Researcher: The target is a Fur family transcriptional regulator from Fannyhessea vaginae: MYEGSLGVVVERRSYNTRQKKIIGEFLANNQDHYLSVDEIYARLAQQNESPGRTTVYRTLEAFVKDGIVAKVAAPGGEESRYRLAGKGQEYGQLVCICCGKVIPFDCDALVNFASHVHNEHKFVVDLMRSVMYGYCSDCTLHQSPAVHDKK

The starting design is an 80-residue minibinder: EKLSVKISENKDGSFTMEVYDKNGNLLARLIAKAIDDDGDKALVTLTTKDGEIFEFKVKADDGIVALLAIFALVRDYLLQ

The two are predicted to dock like this:
């Protein structure tokens, strides 16, 4: 039952603790960006004894389930991005598709939009989990052709 | 602005997080210990460079998760 796997369980717990420490430290030191598994893995791979990509993914997902890591999915099925959850994540966020920069915003227009959606569509927007993807000013100089000005 | 963070495991199984400013000065130390029979709660003690002491009870599976949760909560306070 588990006696035959006790040594495996112990090693996995010790391995998980060390990997959680490495990945947790990285997230705490990089709170200003949503980063993909590949980006986190590549940054950590510059170190000795860095976690494997599958371990990075599994650890990030476990942190999401624990509620300490925020996960956002890019439009169009791109890989998810992760960030240590911050205090005051009670308002929507702007996330740059190009560089991953997070711009928190607390805007009356967002509140008015949520009220409009409620009144017109009978839907309650969860502003704390709302993310808008776009391009920050540093990245608009290299604008994607898919972004069009609509009047 | 930017903080630097180091997490270590203590001999008794508790975890310590040290938080440094960009110049390498220690701003705070957080220590996470299990506090109940169920093992799903931790006490996190934050000691700042000015000698302030804060205690947080956290529902967390392990001490690393507890440290990260409290760090995320207090990061802006430590930067002021």
């Amino acid at each position: 039952m588990y006696e035959g796997s006790l040594g495996v369980v112990v090693e996995r717990r010790s391995y998980n603790t060390r990997q959680k420490k490495i990945i947790g430290e990285f997230l705490a030191n990089n709170q200003d960006h949503y980063l993909s598994v590949d980006e986190i893995y590549a940054r950590l791979a510059q170190q000795n004894e860095s976690p494997g990509r599958t371990t990075v993914y599994r650890t990030l997902e476990a942190f999401v389930k624990d509620g300490i890591v925020a996960k956002v999915a890019a439009p169009g099925g791109e890989e998810s991005r992760y960030r240590l959850a911050g205090k005051g994540q009670e308002y929507g966020q702007l996330v740059c598709i190009c560089c991953g920069k997070v711009i928190p915003f607390d805007c009356d227009a967002l509140v008015n939009f949520a009220s409009h959606v409620h009144n017109e569509h009978k839907f309650v927007v969860d502003l704390m989990r709302s993310v808008m993807y776009g391009y920050c000013s540093d990245c608009t100089l290299h604008q994607s052709p898919a972004v069009h000005d609509k009047k | 602005e930017k903080l630097s963070v180091k997490i270590s495991e203590n001999k008794d199984g508790s975890f310590t997080m040290e938080v440094y400013d960009k110049n390498g000065n220690l701003l705070a130390r957080l220590i996470a210990k299990a506090i109940d029979d169920d093992g799903d709660k931790a006490l996190v003690t934050l000691t700042t460079k000015d000698g302030e002491i804060f205690e947080f009870k956290v529902k967390a599976d392990d001490g690393i998760v507890a440290l990260l949760a409290i760090f995320a909560l207090v990061r802006d306070y430590l930067l002021q």

How does it sit?

Modeller: Every structure and outcome here is a prediction, with no binding measurement behind it. On the binder's first strand, V5 and I7 lie against target A28, K21 and E25, with backbone hydrogen bonds to N29 and E25. Binder F15 meets target T17, and binder D62 forms a salt bridge with target K20. The binder's helix lays I64, V65, L68, F71 and A72 across a surface that includes the target's hydrophobic F63, I68 and L84.

Researcher: What do I7F and F15Y do, on the first two strands?

Modeller: Predicted affinity is lower. Both positions keep their partners, but binder I64 loses target T17. The bulkier side chains may nudge the helix, though neither is tested alone.

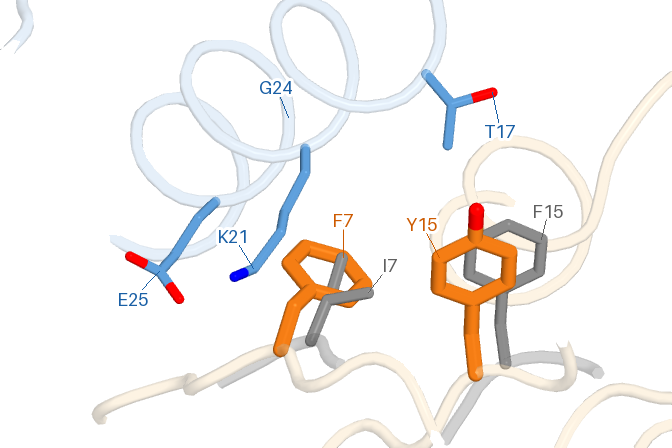
I7F and F15Y near target T17, K21 and E25, with old side chains gray, new ones orange and target residues blue. In every panel, a dashed line is a polar contact in that particular model; the text counts only contacts that most of the models share.

Researcher: And D62Y, in the loop before the helix?

Modeller: It underperforms in silico. Tyrosine rests against target K20 but cannot replace the salt bridge, suggesting that the charge is useful. Binder R75 also loses its hydrogen bond to target Q31.

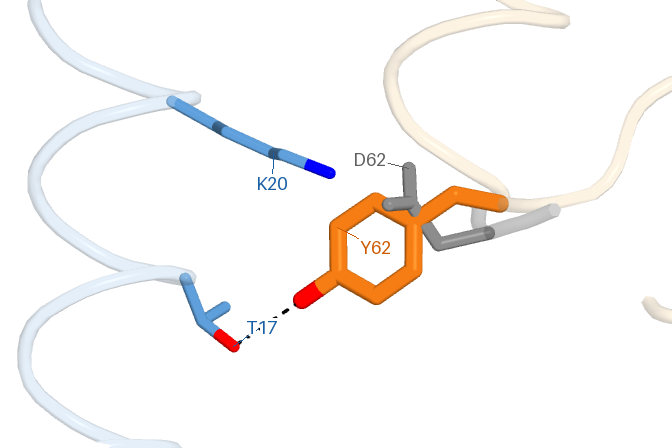
D62Y beside target T17 and K20.

Researcher: What about L3I and V5L, near the N-terminus?

Modeller: They are expected to reduce affinity. Binder residue 3 still grazes target N29. The longer L5 reaches target E25 as well as A28 but loses the backbone hydrogen bond to N29, perhaps by displacing the strand.

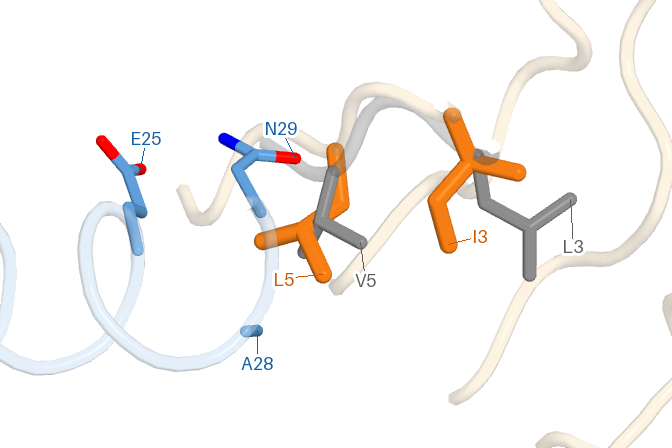
V5L and L3I near target E25, A28 and N29.

Researcher: K59P in a loop, with F71Y on the helix?

Modeller: This variant outperforms the start in silico and becomes the incumbent. Binder Y71 keeps phenylalanine's contacts with target A28 and L84, while residue 59 has no lasting partner before or after. Binder D61 no longer sits near target D66, possibly easing repulsion, but neither substitution can be credited separately.

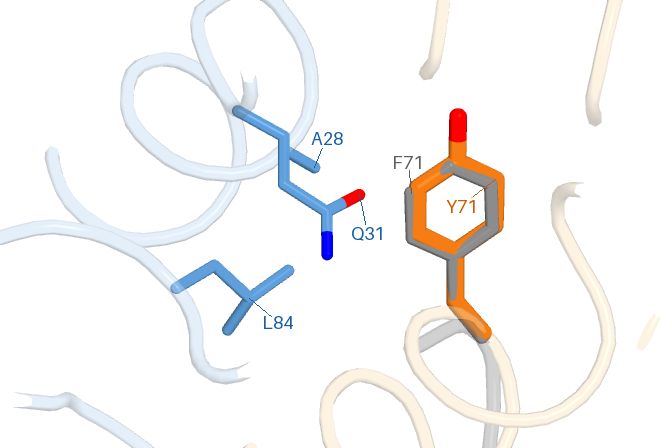
F71Y beside target A28, Q31 and L84.

Researcher: How do A69I and R75K fare on the helix?

Modeller: They are predicted to be damaging. Binder I69 fits more closely against target I68, while K75 skims target Q31 without arginine's faint touch on D32. Binder Y71 and A72 both lose target L84, which may outweigh the gain.

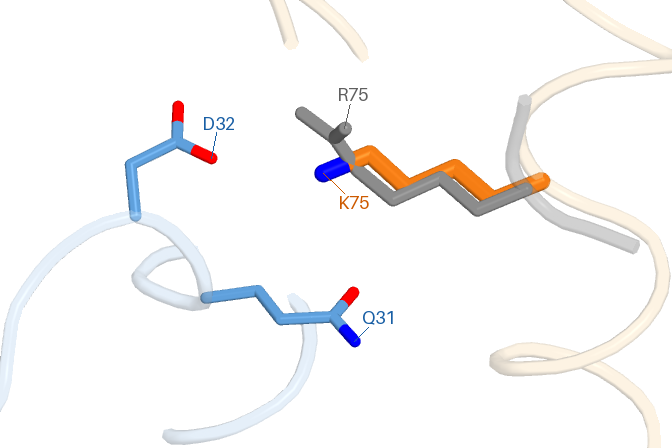
R75K near target Q31 and D32.

Researcher: And A72I, on the same helix?

Modeller: Predicted affinity is higher, and the substitution is carried forward. Alanine meets only target L84, whereas isoleucine also reaches I68, A85 and K87, probably filling spare room with nonpolar surface. Binder Y71 gains a hydrogen bond to target Q31, although binder I64 and L68 give up some packing.

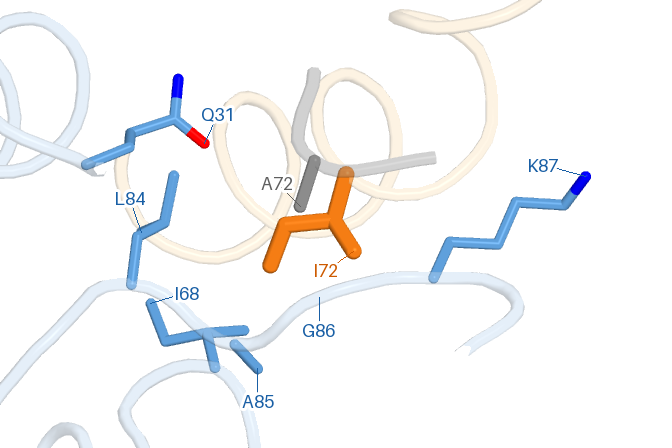
A72I among target I68, L84, A85 and K87.

Researcher: What follows from I64D with A69W, both helical?

Modeller: Predicted affinity is far lower, and no reliable binding arrangement emerges. In the incumbent, I64 lies along target K20 and K21, and A69 just reaches target I68. Burying a charge or accommodating a large ring could each be responsible.

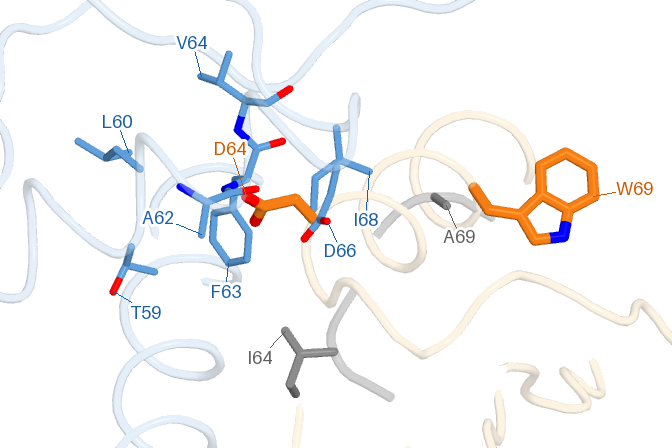
I64D and A69W laid onto the earlier design's pose, near target F63, D66 and I68.

Researcher: Y71T and L73A, further along the helix?

Modeller: The pair underperforms severely in silico. Threonine loses tyrosine's hydrogen bond to target Q31 and its packing against L84, and alanine loses a faint contact with target K87. The missing tyrosine seems the likelier cause, but it is not isolated.

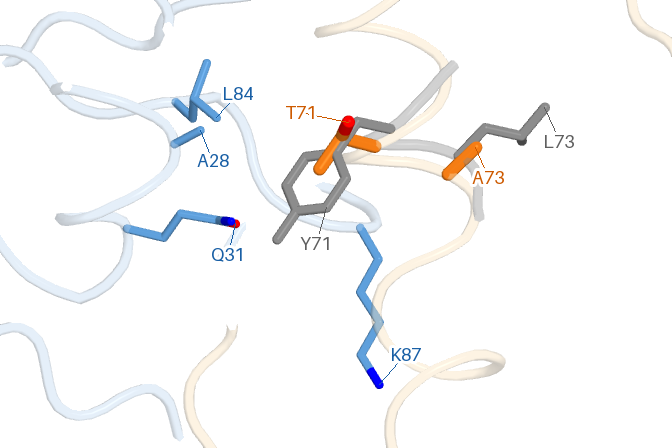
Y71T and L73A near target Q31, L84 and K87.

Researcher: What about L3N in the N-terminal loop, with I72L?

Modeller: They are predicted to be tolerated, with no gain, so the incumbent stays. Binder residue 3 still only brushes target N29. L72 holds target I68, L84 and A85 while losing K87, so another aliphatic side chain of this size appears to serve.

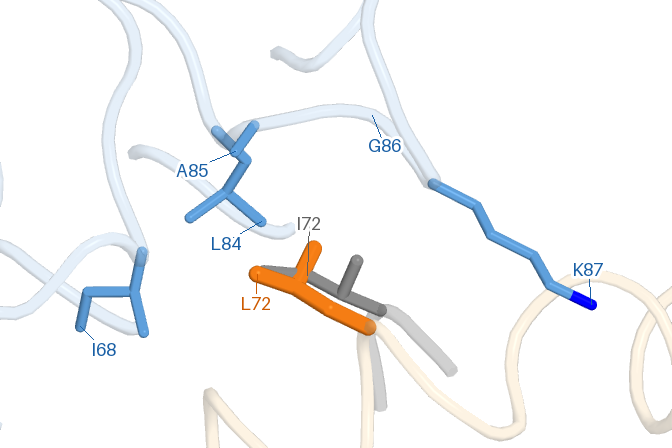
I72L among target I68, L84, A85 and K87.

Researcher: S8N, on the first strand?

Modeller: Predicted affinity is about the same, and it is not kept. Serine's marginal contact with target K21 disappears, suggesting it contributes little.

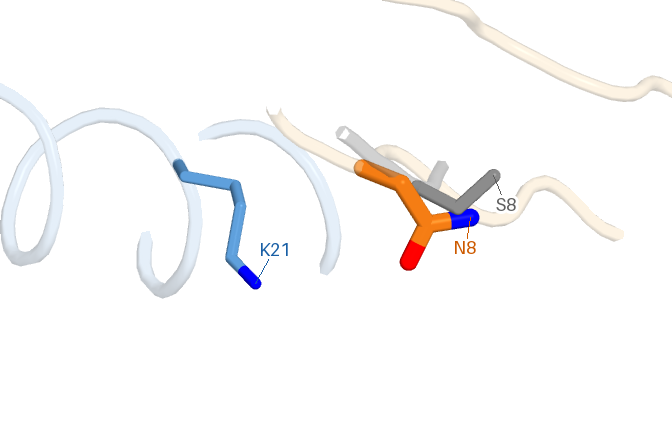
S8N beside target K21.

Researcher: And V5Q on that strand, with L73Y on the helix?

Modeller: Together they are expected to reduce affinity. Binder Q5 retains valine's contacts with target A28 and N29, and Y73 loses only a slight touch on target K87. The contacts do not clearly explain the drop.

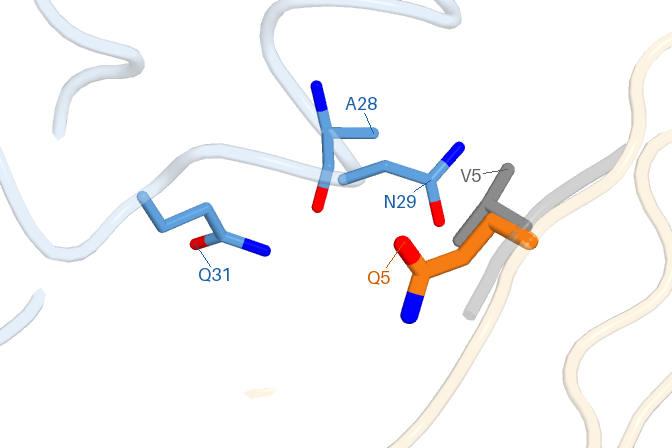
V5Q near target A28, N29 and Q31.

Researcher: How about the strand neighbours K6H and I7Y?

Modeller: They are predicted to be highly damaging, leaving the binder without a dependable placement. Binder K6 hardly meets target E25, but I7 packs against and makes backbone hydrogen bonds to target K21 and E25. A ring may fit poorly there, consistent with the I7F variant, though both include another substitution.

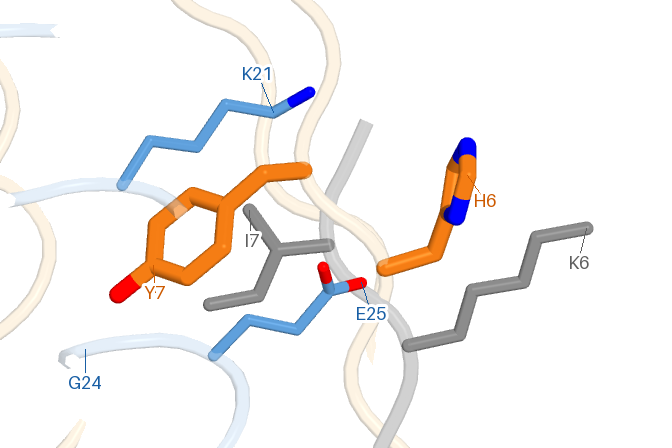
I7Y and K6H near target K21, G24 and E25.

Researcher: What does V5H do alone?

Modeller: Predicted affinity is much lower, and the binder cannot be placed with confidence. Valine sits on target A28 with its backbone bonded to N29. Taken with the leucine and glutamine variants, this suggests a site suited to a compact, branched side chain.

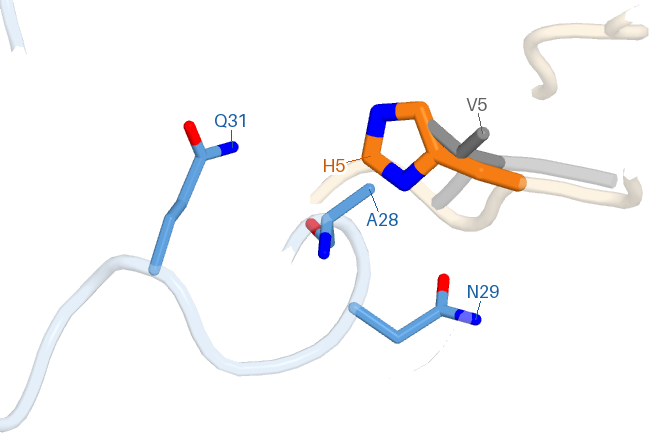
V5H near target A28, N29 and Q31.

Researcher: S4T and F15L, on the first two strands?

Modeller: The variant matches the incumbent in silico and is not adopted. Binder residue 4 still skims target N29, and leucine meets target T17 as phenylalanine does, so the ring seems dispensable.

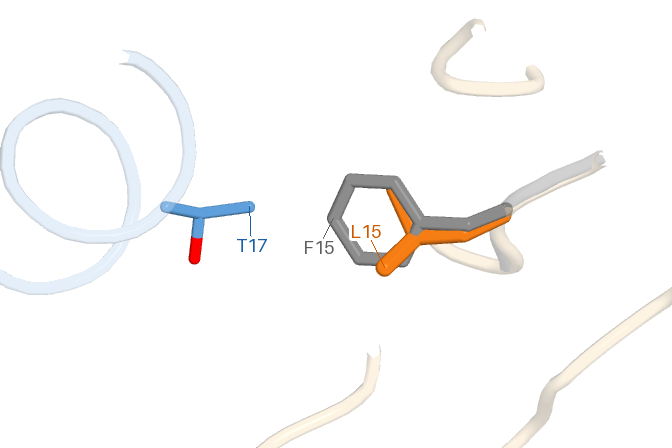
F15L beside target T17.

Researcher: What about G63E and L73E on the helix?

Modeller: They are expected to enhance affinity, and both join the incumbent. Where glycine has no stable partner, binder E63 forms a salt bridge with target R13, and binder I64 regains target T17. E73, like leucine, only grazes target K87. Acids plausibly suit these basic neighbours, but their separate contributions are unknown.

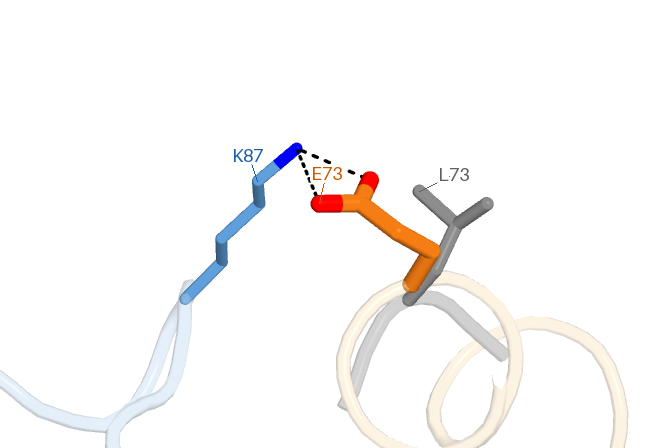
L73E beside target K87.

Researcher: And L68W, mid-helix?

Modeller: It underperforms by a wide margin in silico. Binder L68 sits on target G24, F63 and I68. Tryptophan adds target E25, A28 and L84 but loses F63. Binder V65 also loses target F63, and binder Y71 its hydrogen bond to target Q31, so the large ring probably pushes its neighbours out of place.

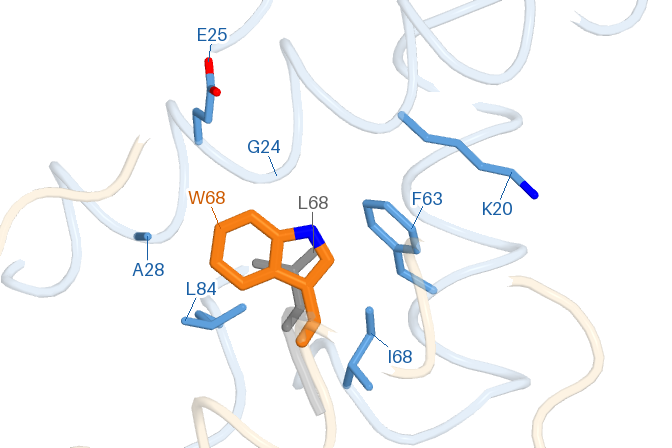
L68W among target G24, E25, A28, F63, I68 and L84.

Researcher: I70T, also on the helix?

Modeller: It is predicted to be tolerated but is not retained. Neither side chain makes lasting contact with the target, which probably explains the indifference.

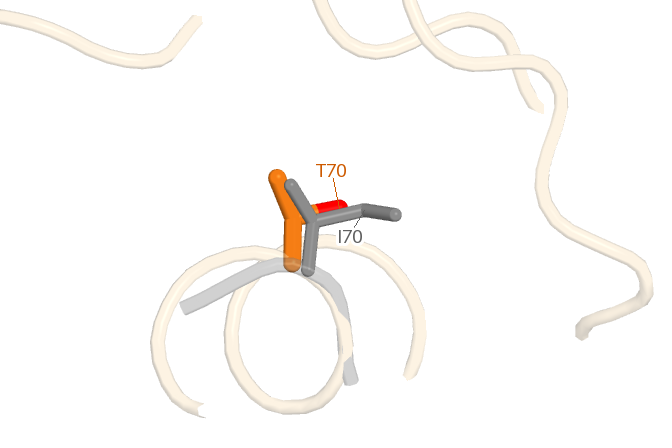
I70T, with no target residue close enough to be drawn.

Researcher: D38K in a loop, with V65T on the helix?

Modeller: Predicted affinity hardly moves, and the incumbent stands. Binder residue 38 has no steady partner with either charge. Threonine, similar to valine in shape, keeps target D66 and I68 but loses F63.

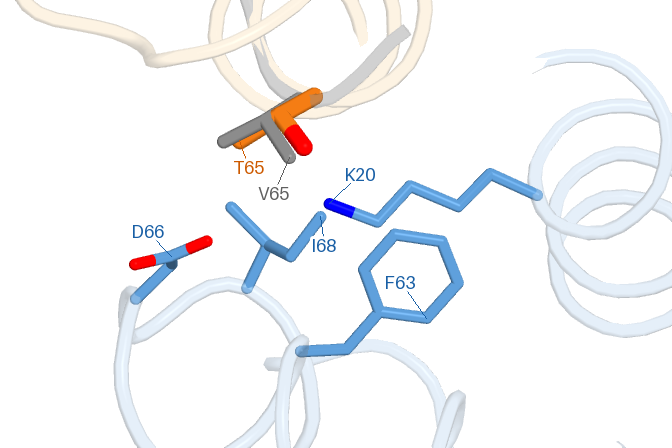
V65T near target K20, F63, D66 and I68.

Researcher: And V65T by itself?

Modeller: It too is predicted to be tolerated, without displacing the incumbent. Target F63 is again lost while D66 and I68 remain, so D38K does not appear to mask a penalty.

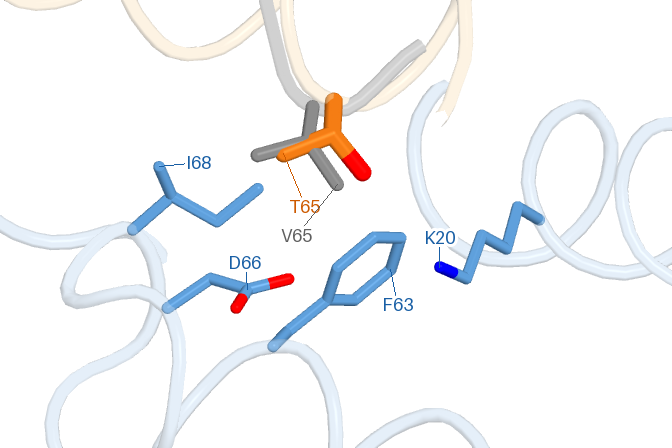
V65T beside target F63, D66 and I68.

Researcher: Which design is best overall?

Modeller: The one carrying K59P, G63E, F71Y, A72I and L73E, which far outperforms the start in silico and has a confidently modelled interface: EKLSVKISENKDGSFTMEVYDKNGNLLARLIAKAIDDDGDKALVTLTTKDGEIFEFKVPADDEIVALLAIYIEVRDYLLQ

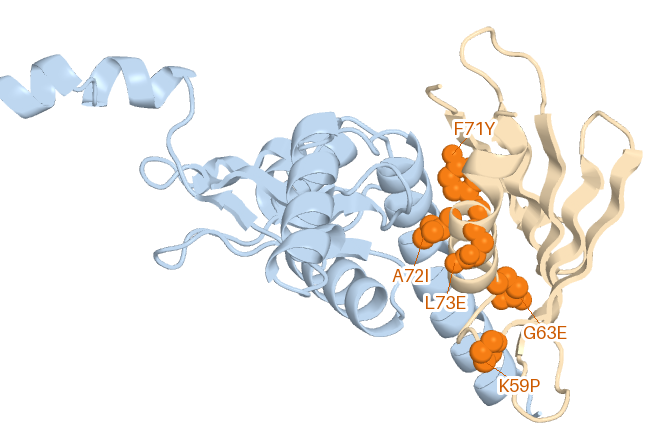
The final complex, with the target pale blue, the binder pale orange and side chains that differ from the start as orange spheres.

Researcher: What does this target want from a binder?

Modeller: The predictions favor compact, branched side chains at binder positions 5 and 7, with backbone hydrogen bonds to target N29 and E25. On the helix, they favor I64 along target K20 and K21, leucine at 68 against target G24, F63 and I68, and isoleucine or leucine at 72 against target I68, L84 and A85. Binder position 65 accepts valine or threonine.

Around that core, they favor binder Y71 bonded to target Q31, and acids at 62 and 63 facing target K20 and R13, although the evidence for Y71 and E63 comes from paired substitutions.

They argue against larger side chains at binder position 5, tryptophan at 68 and trading the D62 salt bridge for a ring. Less certainly, they disfavor aromatics at 7, aspartate at 64 and bulk at 69. Extra contacts seem to help only when the strand's hydrogen bonds and the helix's overall seating survive.